Substitutions in a minibinder against a DUF1540 protein

The target was a small, cysteine-rich DUF1540 domain-containing protein from Eubacteriales, possibly a single domain of the full protein.

Target sequence: MTNCQCNVDSCASNQNGCCCRPSIYVSGAGAQNSTATCCGSYVPKSNEFSNSVQYSSPNQSLNIGCNATNCTHNRSHKCSANSVCISCGSSGSECATFCSR

Starting minibinder, 91 residues: SNFFLEFLTWEVENGGFSPLTPKQKKQLIDILKKASPAAQKAIKELLKKFQNIPAKDLKAVLKAIKDMIKAGGAKDPSAPEDAQELIDSVN

Structure prediction before any mutation:
């Protein structure tokens, strides 16, 4: 479990900087920096509703999978960082906590 | 480098499928491996809409996955039958 702050307020799962998902998966195969990473679990807030989203309490921490193996926090496709920040990026989102080996 | 399958595997193991037993999660992952890339992509977009799947809705979500596999053309024709077997095993 990793503490997660999400600054991507356009995501349907974002509530007050927390993620409502129990887990996310970050894409970043071959990434050399944060800008080459992306939250694969991002869903834009569409029109009025997608009531298919089942609300739970926003999570302070969650399970983070990641294929950015060049990140020092990545251990077997799982994030081992104590805390992670997901920020707005050129592709919509990025992991700002990425740290290259 | 099949990102869709990587995402789906992670979501089944760690996402909103907590009502499934570990054995049923393995069955679902095996079914997803047999799906075409187009079906895997469609299923990824479906699953992104669920944060948690309550036990009451689990069969309906699994049936939607089965239907997407049928529509996308399974690589392995046993995938829809395997999906139905999983659906039938859920209480």
């Amino acid at each position: 479990m990793t503490n997660c702050q999400c600054n991507v307020d356009s995501c349907a799962s974002n509530q007050n900087g927390c993620c409502c998902r129990p887990s996310i998966y970050v894409s970043g195969a071959g990434a050399q920096n944060s800008t080459a990473t992306c939250c694969g679990s991002y869903v834009p807030k569409s029109n009025e509703f997608s009531n298919s989203v089942q609300y739970s309490s926003p999570n302070q921490s969650l399970n983070i999978g990641c294929n950015a193996t060049n990140c020092t926090h990545n251990r077997s496709h799982k994030c081992s960082a104590n805390s992670v920040c997901i920020s707005c990026g050129s592709s919509g989102s990025e992991c700002a906590t990425f740290c290259s080996r | 480098s099949n990102f869709f399958l990587e995402f789906l595997t992670w979501e089944v193991e760690n996402g909103g499928f907590s009502p499934l037993t570990p054995k049923q999660k393995k069955q679902l992952i095996d079914i997803l491996k047999k799906a075409s890339p187009a079906a895997q992509k469609a299923i990824k977009e479906l699953l992104k809409k669920f944060q948690n799947i309550p036990a009451k809705d689990l069969k309906a979500v699994l049936k939607a996955i089965k239907d997407m596999i049928k529509a996308g053309g399974a690589k392995d024709p046993s995938a829809p039958e395997d999906a139905q077997e999983l659906i039938d095993s859920v209480n």

The site comprised short target strands at S23–Y25 and N63–G65 and nearby loops, including C20–P22 and G40–V43. All structures and binding effects here were computed from models, and none was measured. Each variant was compared with the parent sequence, the best design up to that point. Substitutions always refer to the binder.

1. F50H altered a loop residue whose backbone hydrogen-bonded to target R21. Predicted binding stayed about level, and the parent was kept. H50 only grazed R21, while binder E6 gained a hydrogen bond to target Y25. The phenyl ring itself seemed to contribute little.

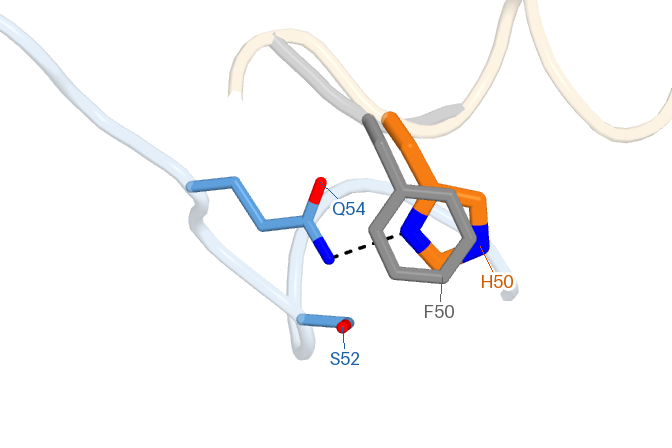
F50H near target S52 and Q54, with the old side chain gray, the new one orange and target residues blue. Dashes in these pictures mark polar contacts in a single prediction; the description keeps to bonds found in a majority of the models.

2. E6L replaced a helix 1 glutamate that lay against target Y25 and hydrogen-bonded to N67. The predicted effect was weaker binding, and the variant could not be placed reliably on the target. Leucine has no hydrogen-bonding side chain, so the carboxylate probably helped to position the helix.

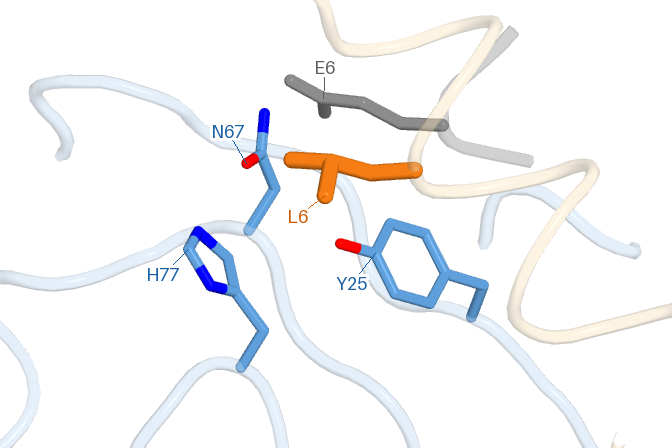
E6L with target Y25, N67 and H77.

3. K49D reversed the charge of a helix 3 residue that brushed target S50 and V53. Computed binding was weaker, with no dependable pose. Such light contacts did not explain the loss, though aspartate's poor fit in helices may have contributed.

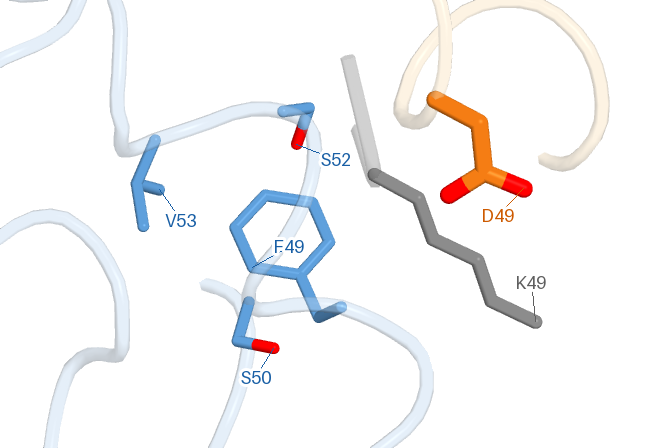
K49D with target F49, S50, S52 and V53.

4. G16A+L47K+K49V changed a loop glycine near target P22 and helix 3 residues near target R21 (L47) and S50 and V53 (K49), all in marginal contact. This variant was predicted to bind less strongly, and its placement was uncertain. The binder's own fold may have been disturbed, but no single substitution could be blamed.

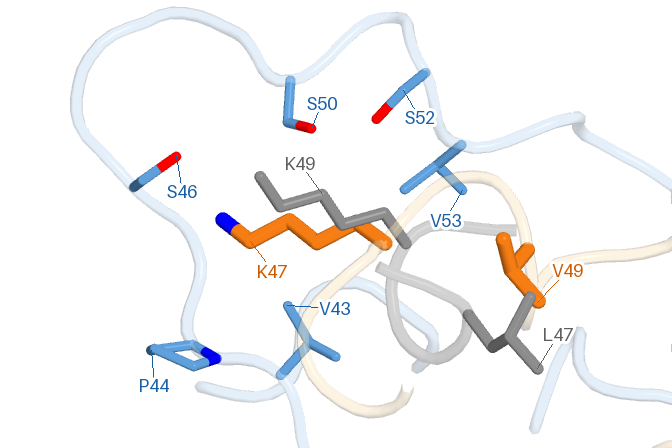
K49V and L47K overlaid on the parent's pose, with target V43, P44, S50 and V53.

5. W10N removed a helix 1 tryptophan that covered target S23, Y25, N63–G65 and K78 and hydrogen-bonded to S23 and the I24 backbone. The predicted interaction suffered, and no clear binding mode emerged. Asparagine was probably too small and polar to cover the target's strands.

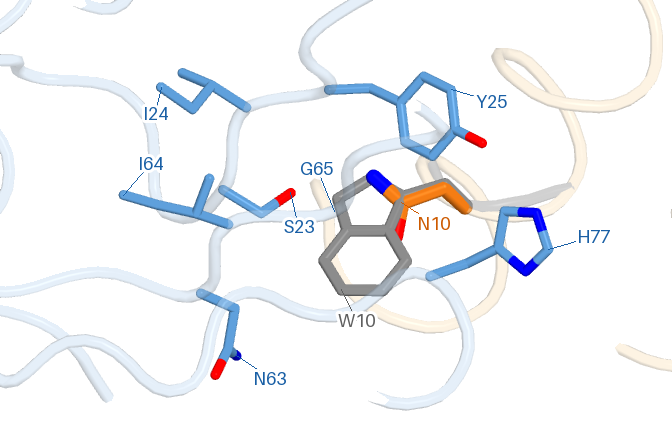
W10N overlaid on the parent's pose, with target S23–Y25 and N63–G65.

6. Q51I replaced a loop glutamine that hydrogen-bonded to target S13 and rested on C20, R21 and V53. Predicted binding went up, and this variant became the parent. I51 kept the packing, although the S13 bond disappeared, as did one from binder N52 to target S56. A nonpolar side chain apparently suited the cysteine and the aliphatic stem of R21 better.

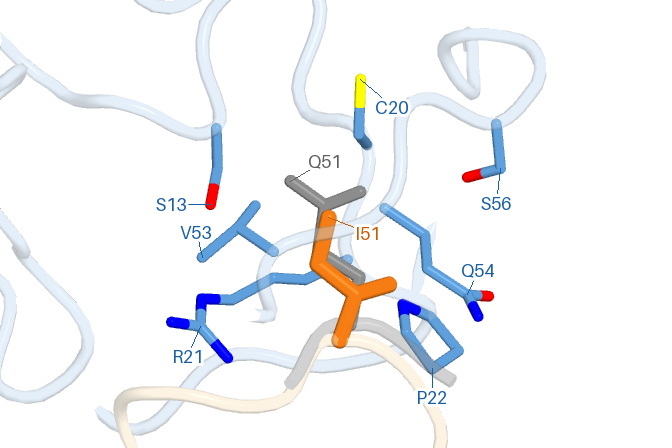
Q51I with target S13, C20, R21 and V53.

7. F3W+E11N+F50L changed helix 1 residues that packed against target Y25 and S27 (F3) or by now only skimmed S23 (E11), plus loop F50, backbone-bonded to target R21. The expected effect was much weaker binding, with no trustworthy pose. The larger indole may have crowded Y25, but its effect was not isolated.

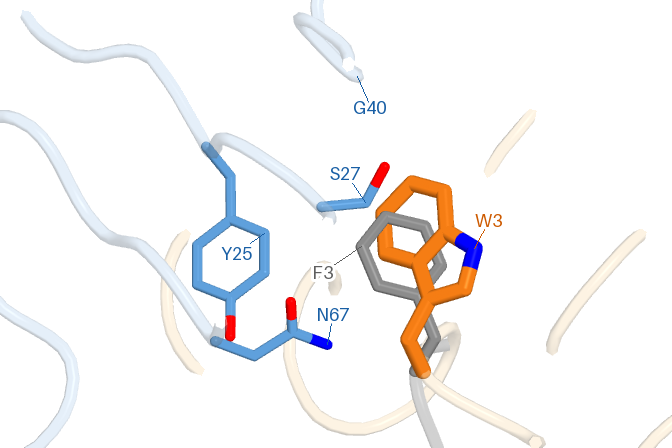
F3W with target Y25, S27, G40 and N67.

8. W10Y+E11Q+I51R altered the tryptophan over the target's strands, the glutamate near target S23 and the isoleucine on target C20, R21 and V53. Computed binding was far weaker, and the pose was unresolved. Adding polar groups at the main nonpolar contacts, including a positive charge beside R21, was a plausible cause.

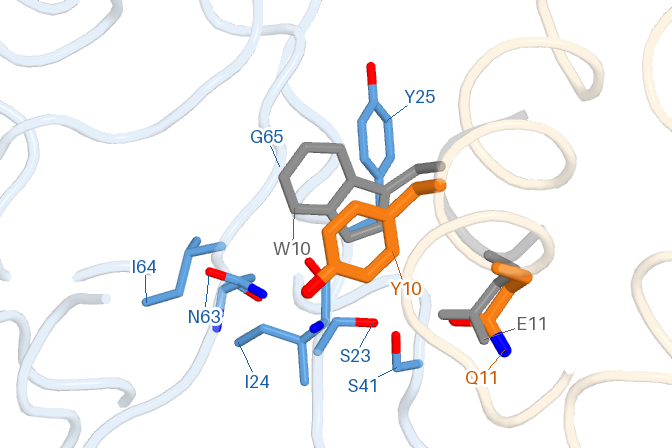
W10Y and E11Q overlaid on the parent's pose, with target S23, Y25 and N63–G65.

9. F7W+W10F+S18R changed helix 1 aromatics lying on target Y25 (F7) and across the strands (W10), plus a loop serine without lasting contact. This variant was predicted to bind more strongly, and it became the parent. W7 packed against target Y25 and G40 and hydrogen-bonded to S41 and the G40 backbone. F10 still covered the strands without the I24 bond, and R18 just reached target P22. Binder N14 settled against target N63, and binder K44 bonded to the G40 backbone. The indole may have been more useful at position 7, though the substitutions shared the credit.

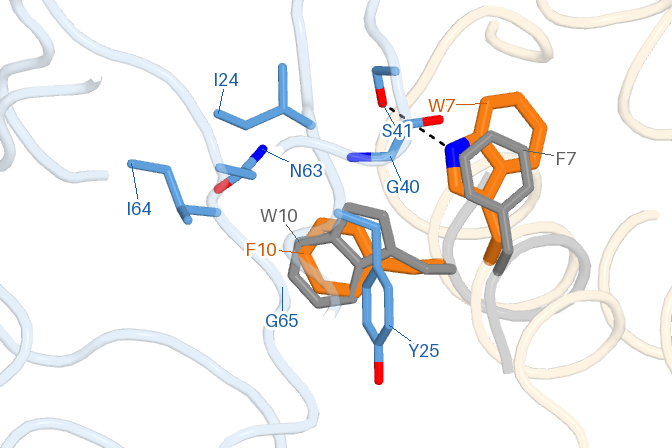
W10F and F7W with target Y25, G40, S41 and N63–G65.

10. E6H+F10Y+N14T changed the glutamate bonded to target Y25 and N67, the ring over the strands and the loop asparagine against target N63. The modelled interaction suffered badly, leaving no reliable pose. Loss of the carboxylate or burial of a tyrosine hydroxyl might have been responsible.

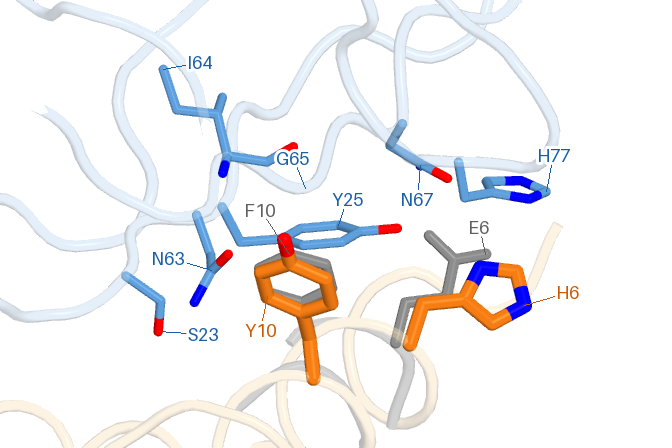
F10Y and E6H with target Y25, N63, G65 and N67.

11. K49R+F50Y+I51R changed a lysine grazing target F49 and S52, the residue backbone-bonded to target R21, and the isoleucine on C20 and R21. Predicted binding went down. R49 lay against target F49, Y50 kept the backbone bond, and binder E11 formed a salt bridge with R21. However, R51 packed only on C20, so charge repulsion from R21 may have outweighed the gains.

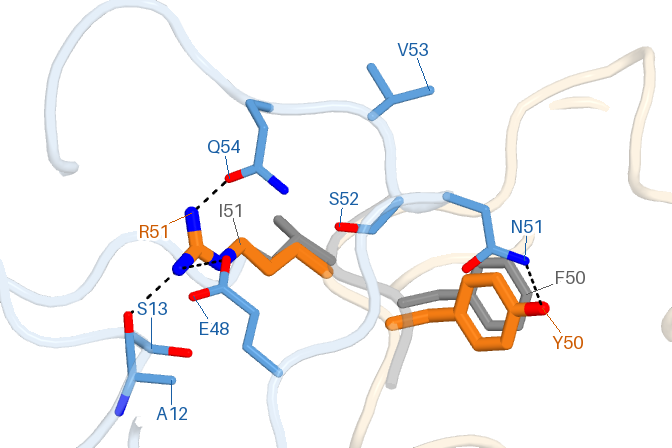
I51R and F50Y with target S13, N51, S52 and V53.

12. E6I+K48E+K49S replaced the glutamate bonded to target Y25 and N67, and neighbouring helix 3 lysines. K48 bonded through its backbone to target R21, hydrogen-bonded to the Y42 backbone and lay on V43, while K49 skimmed target F49 and S52. The modelled effect was far weaker binding, and no pose was credible. Neither I6 nor E48 could presumably reproduce the original side-chain hydrogen bonds.

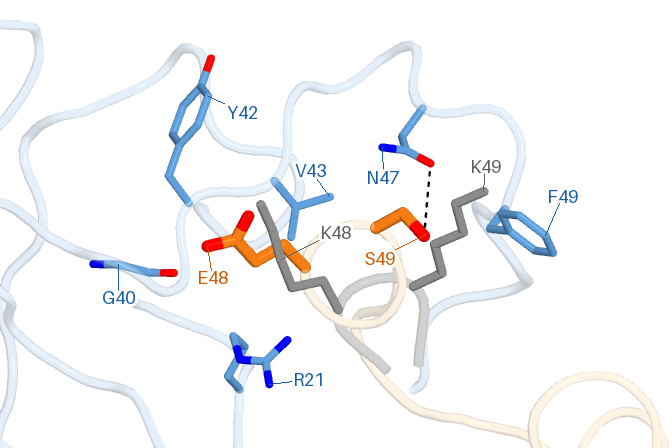
K48E and K49S with target R21, Y42, V43 and F49.

13. K48R kept the charge of the lysine contacting target R21, Y42 and V43. Computed binding was weaker. R48 retained those contacts and added packing on target S41, so the contacts offered no explanation; the bulkier guanidinium may simply have fitted less well.

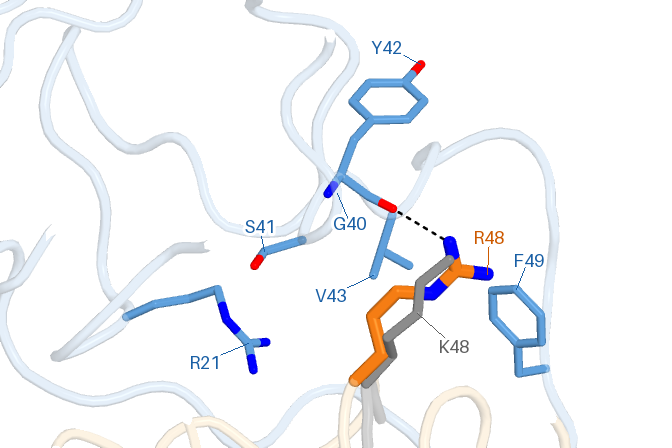
K48R with target R21, S41, Y42 and V43.

14. E6M+K49E+I51T changed the residues bonded to target Y25 and N67, brushing target F49 and S52, and resting on target C20 and R21, respectively. This variant was expected to bind far less strongly. M6 packed on target Y25 and H77 without hydrogen bonds, E49 made only glancing contacts, and binder W7 shifted its packing from target G40 to S41. T51 left C20, lay on R21 and V53, and bonded to target S52 and S56. These new bonds apparently could not offset the losses at positions 6 and 51.

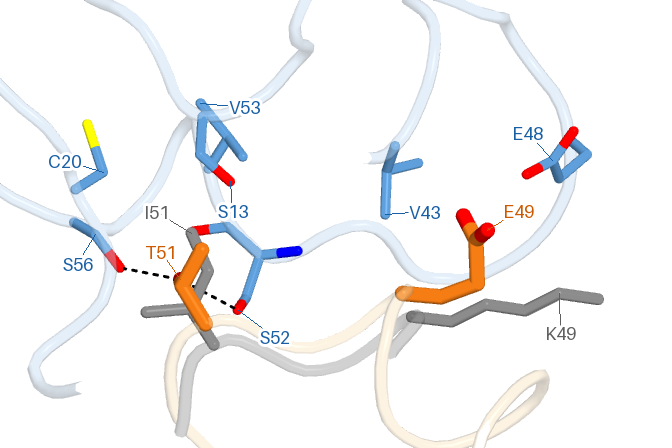
I51T and K49E with target C20, V43, S52 and S56.

15. W7N+R18I+F50L replaced the tryptophan engaging target Y25, G40 and S41, the arginine grazing P22, and the residue backbone-bonded to R21. The predicted interaction suffered greatly. N7 retained only Y25 packing, I18 had no stable contact, L50 scarcely met R21, and binder K44 lost its bond to target G40. Releasing the target's G40 loop seemed the likeliest cause.

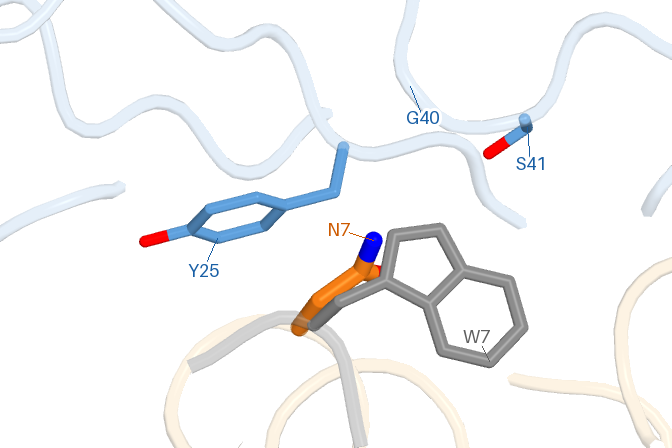
W7N with target Y25, G40 and S41.

16. F50H was tried again on the current parent, where F50 still bonded through its backbone to target R21. Predicted binding stayed roughly where it was, and the parent was retained. H50 again only brushed R21, suggesting that either ring was tolerated.

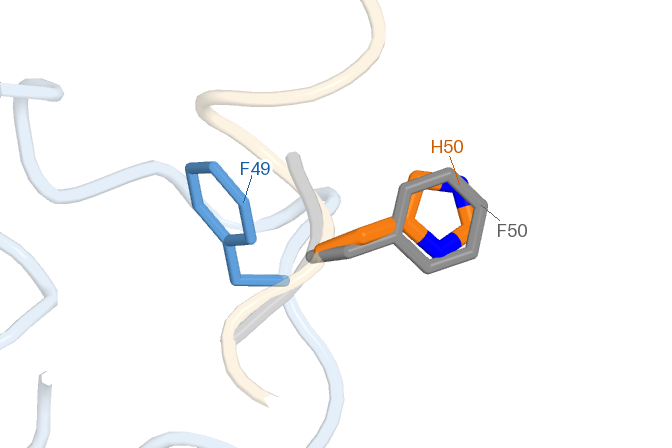
F50H with target F49.

17. W7N+I51S+D67A changed the tryptophan on target Y25, G40 and S41, the isoleucine on target C20 and R21, and a helix 4 aspartate away from the interface. The predicted effect was much weaker binding. N7 kept Y25 packing and the G40 backbone bond, S51 bonded only to the target's Q54 backbone, and A67 remained out of contact. Binder F10 gained target K78 and binder E11 paired with R21, but shrinking the large side chains probably cost more.

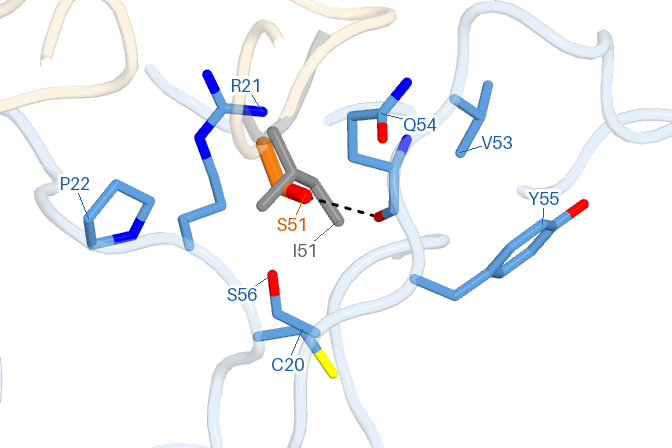
I51S with target C20, R21, Q54 and S56.

18. E11Y replaced the helix 1 glutamate that lightly touched target S23. Computed binding was tighter, and this variant became the parent. Y11 merely grazed target R21 and S23, but binder F10 gained packing on target I24, and binder N14 hydrogen-bonded to N63. The benefit may have been indirect, through better seating of the helix.

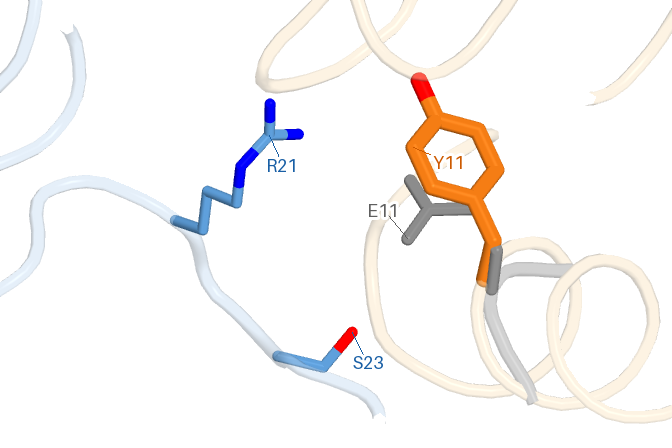
E11Y with target R21 and S23.

19. K49M removed the charge from the helix 3 lysine skimming target F49, S50 and N51. This variant was predicted to bind about as strongly, so it was not adopted. M49 packed against target V43 and F49 to no evident benefit, and the lysine's charge appeared dispensable.

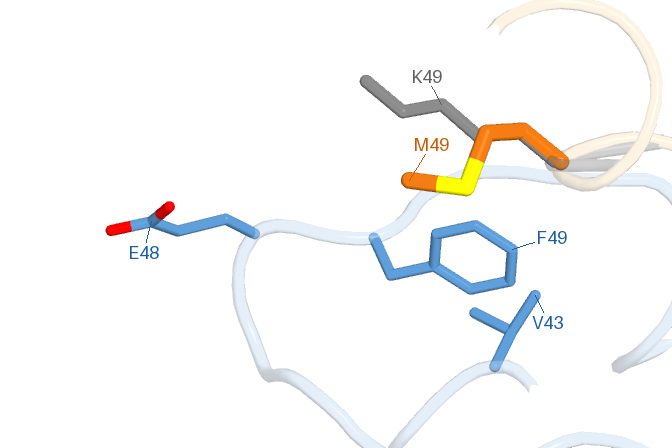
K49M with target V43, E48 and F49.

The best design was variant 18, carrying F7W+W10F+E11Y+S18R+Q51I. It was predicted to bind far better than the starting design, and its interface was modelled with confidence.

Final sequence: SNFFLEWLTFYVENGGFRPLTPKQKKQLIDILKKASPAAQKAIKELLKKFINIPAKDLKAVLKAIKDMIKAGGAKDPSAPEDAQELIDSVN

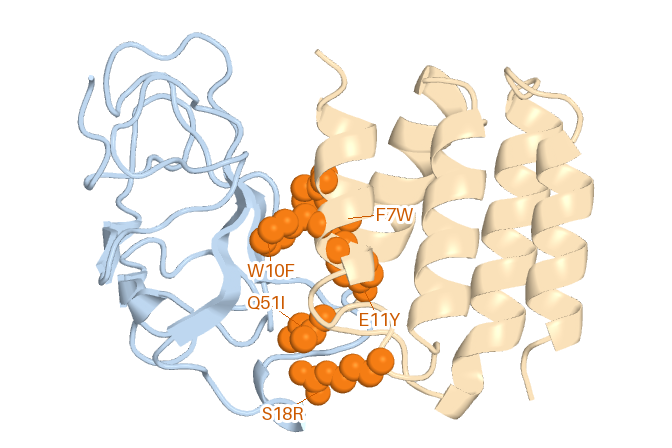
The final complex, with the target pale blue, the binder pale orange and side chains that differ from the start as orange spheres.

The predictions favored an aromatic face on binder helix 1: F3 on target Y25 and S27, W7 reaching from Y25 to G40 and S41, and F10 across S23–Y25 and N63–G65. Tyrosine was preferred to glutamate at binder position 11. Polar support came from binder E6 to target Y25 and N67, binder N14 to target S23 and N63, and binder K44 to the target's G40 backbone. Around target R21, the models favored backbone hydrogen bonds from binder residues 48 and 50, lysine at 48 against target V43, and nonpolar isoleucine at 51 against target C20 and R21. Methionine at binder position 49 and histidine at 50 were tolerated.

The predictions argued most directly against E6L, W10N, K48R and K49D. Asparagine at binder position 7, tyrosine at 10, and arginine, threonine or serine at 51 also looked best avoided, although these were only tried alongside other substitutions.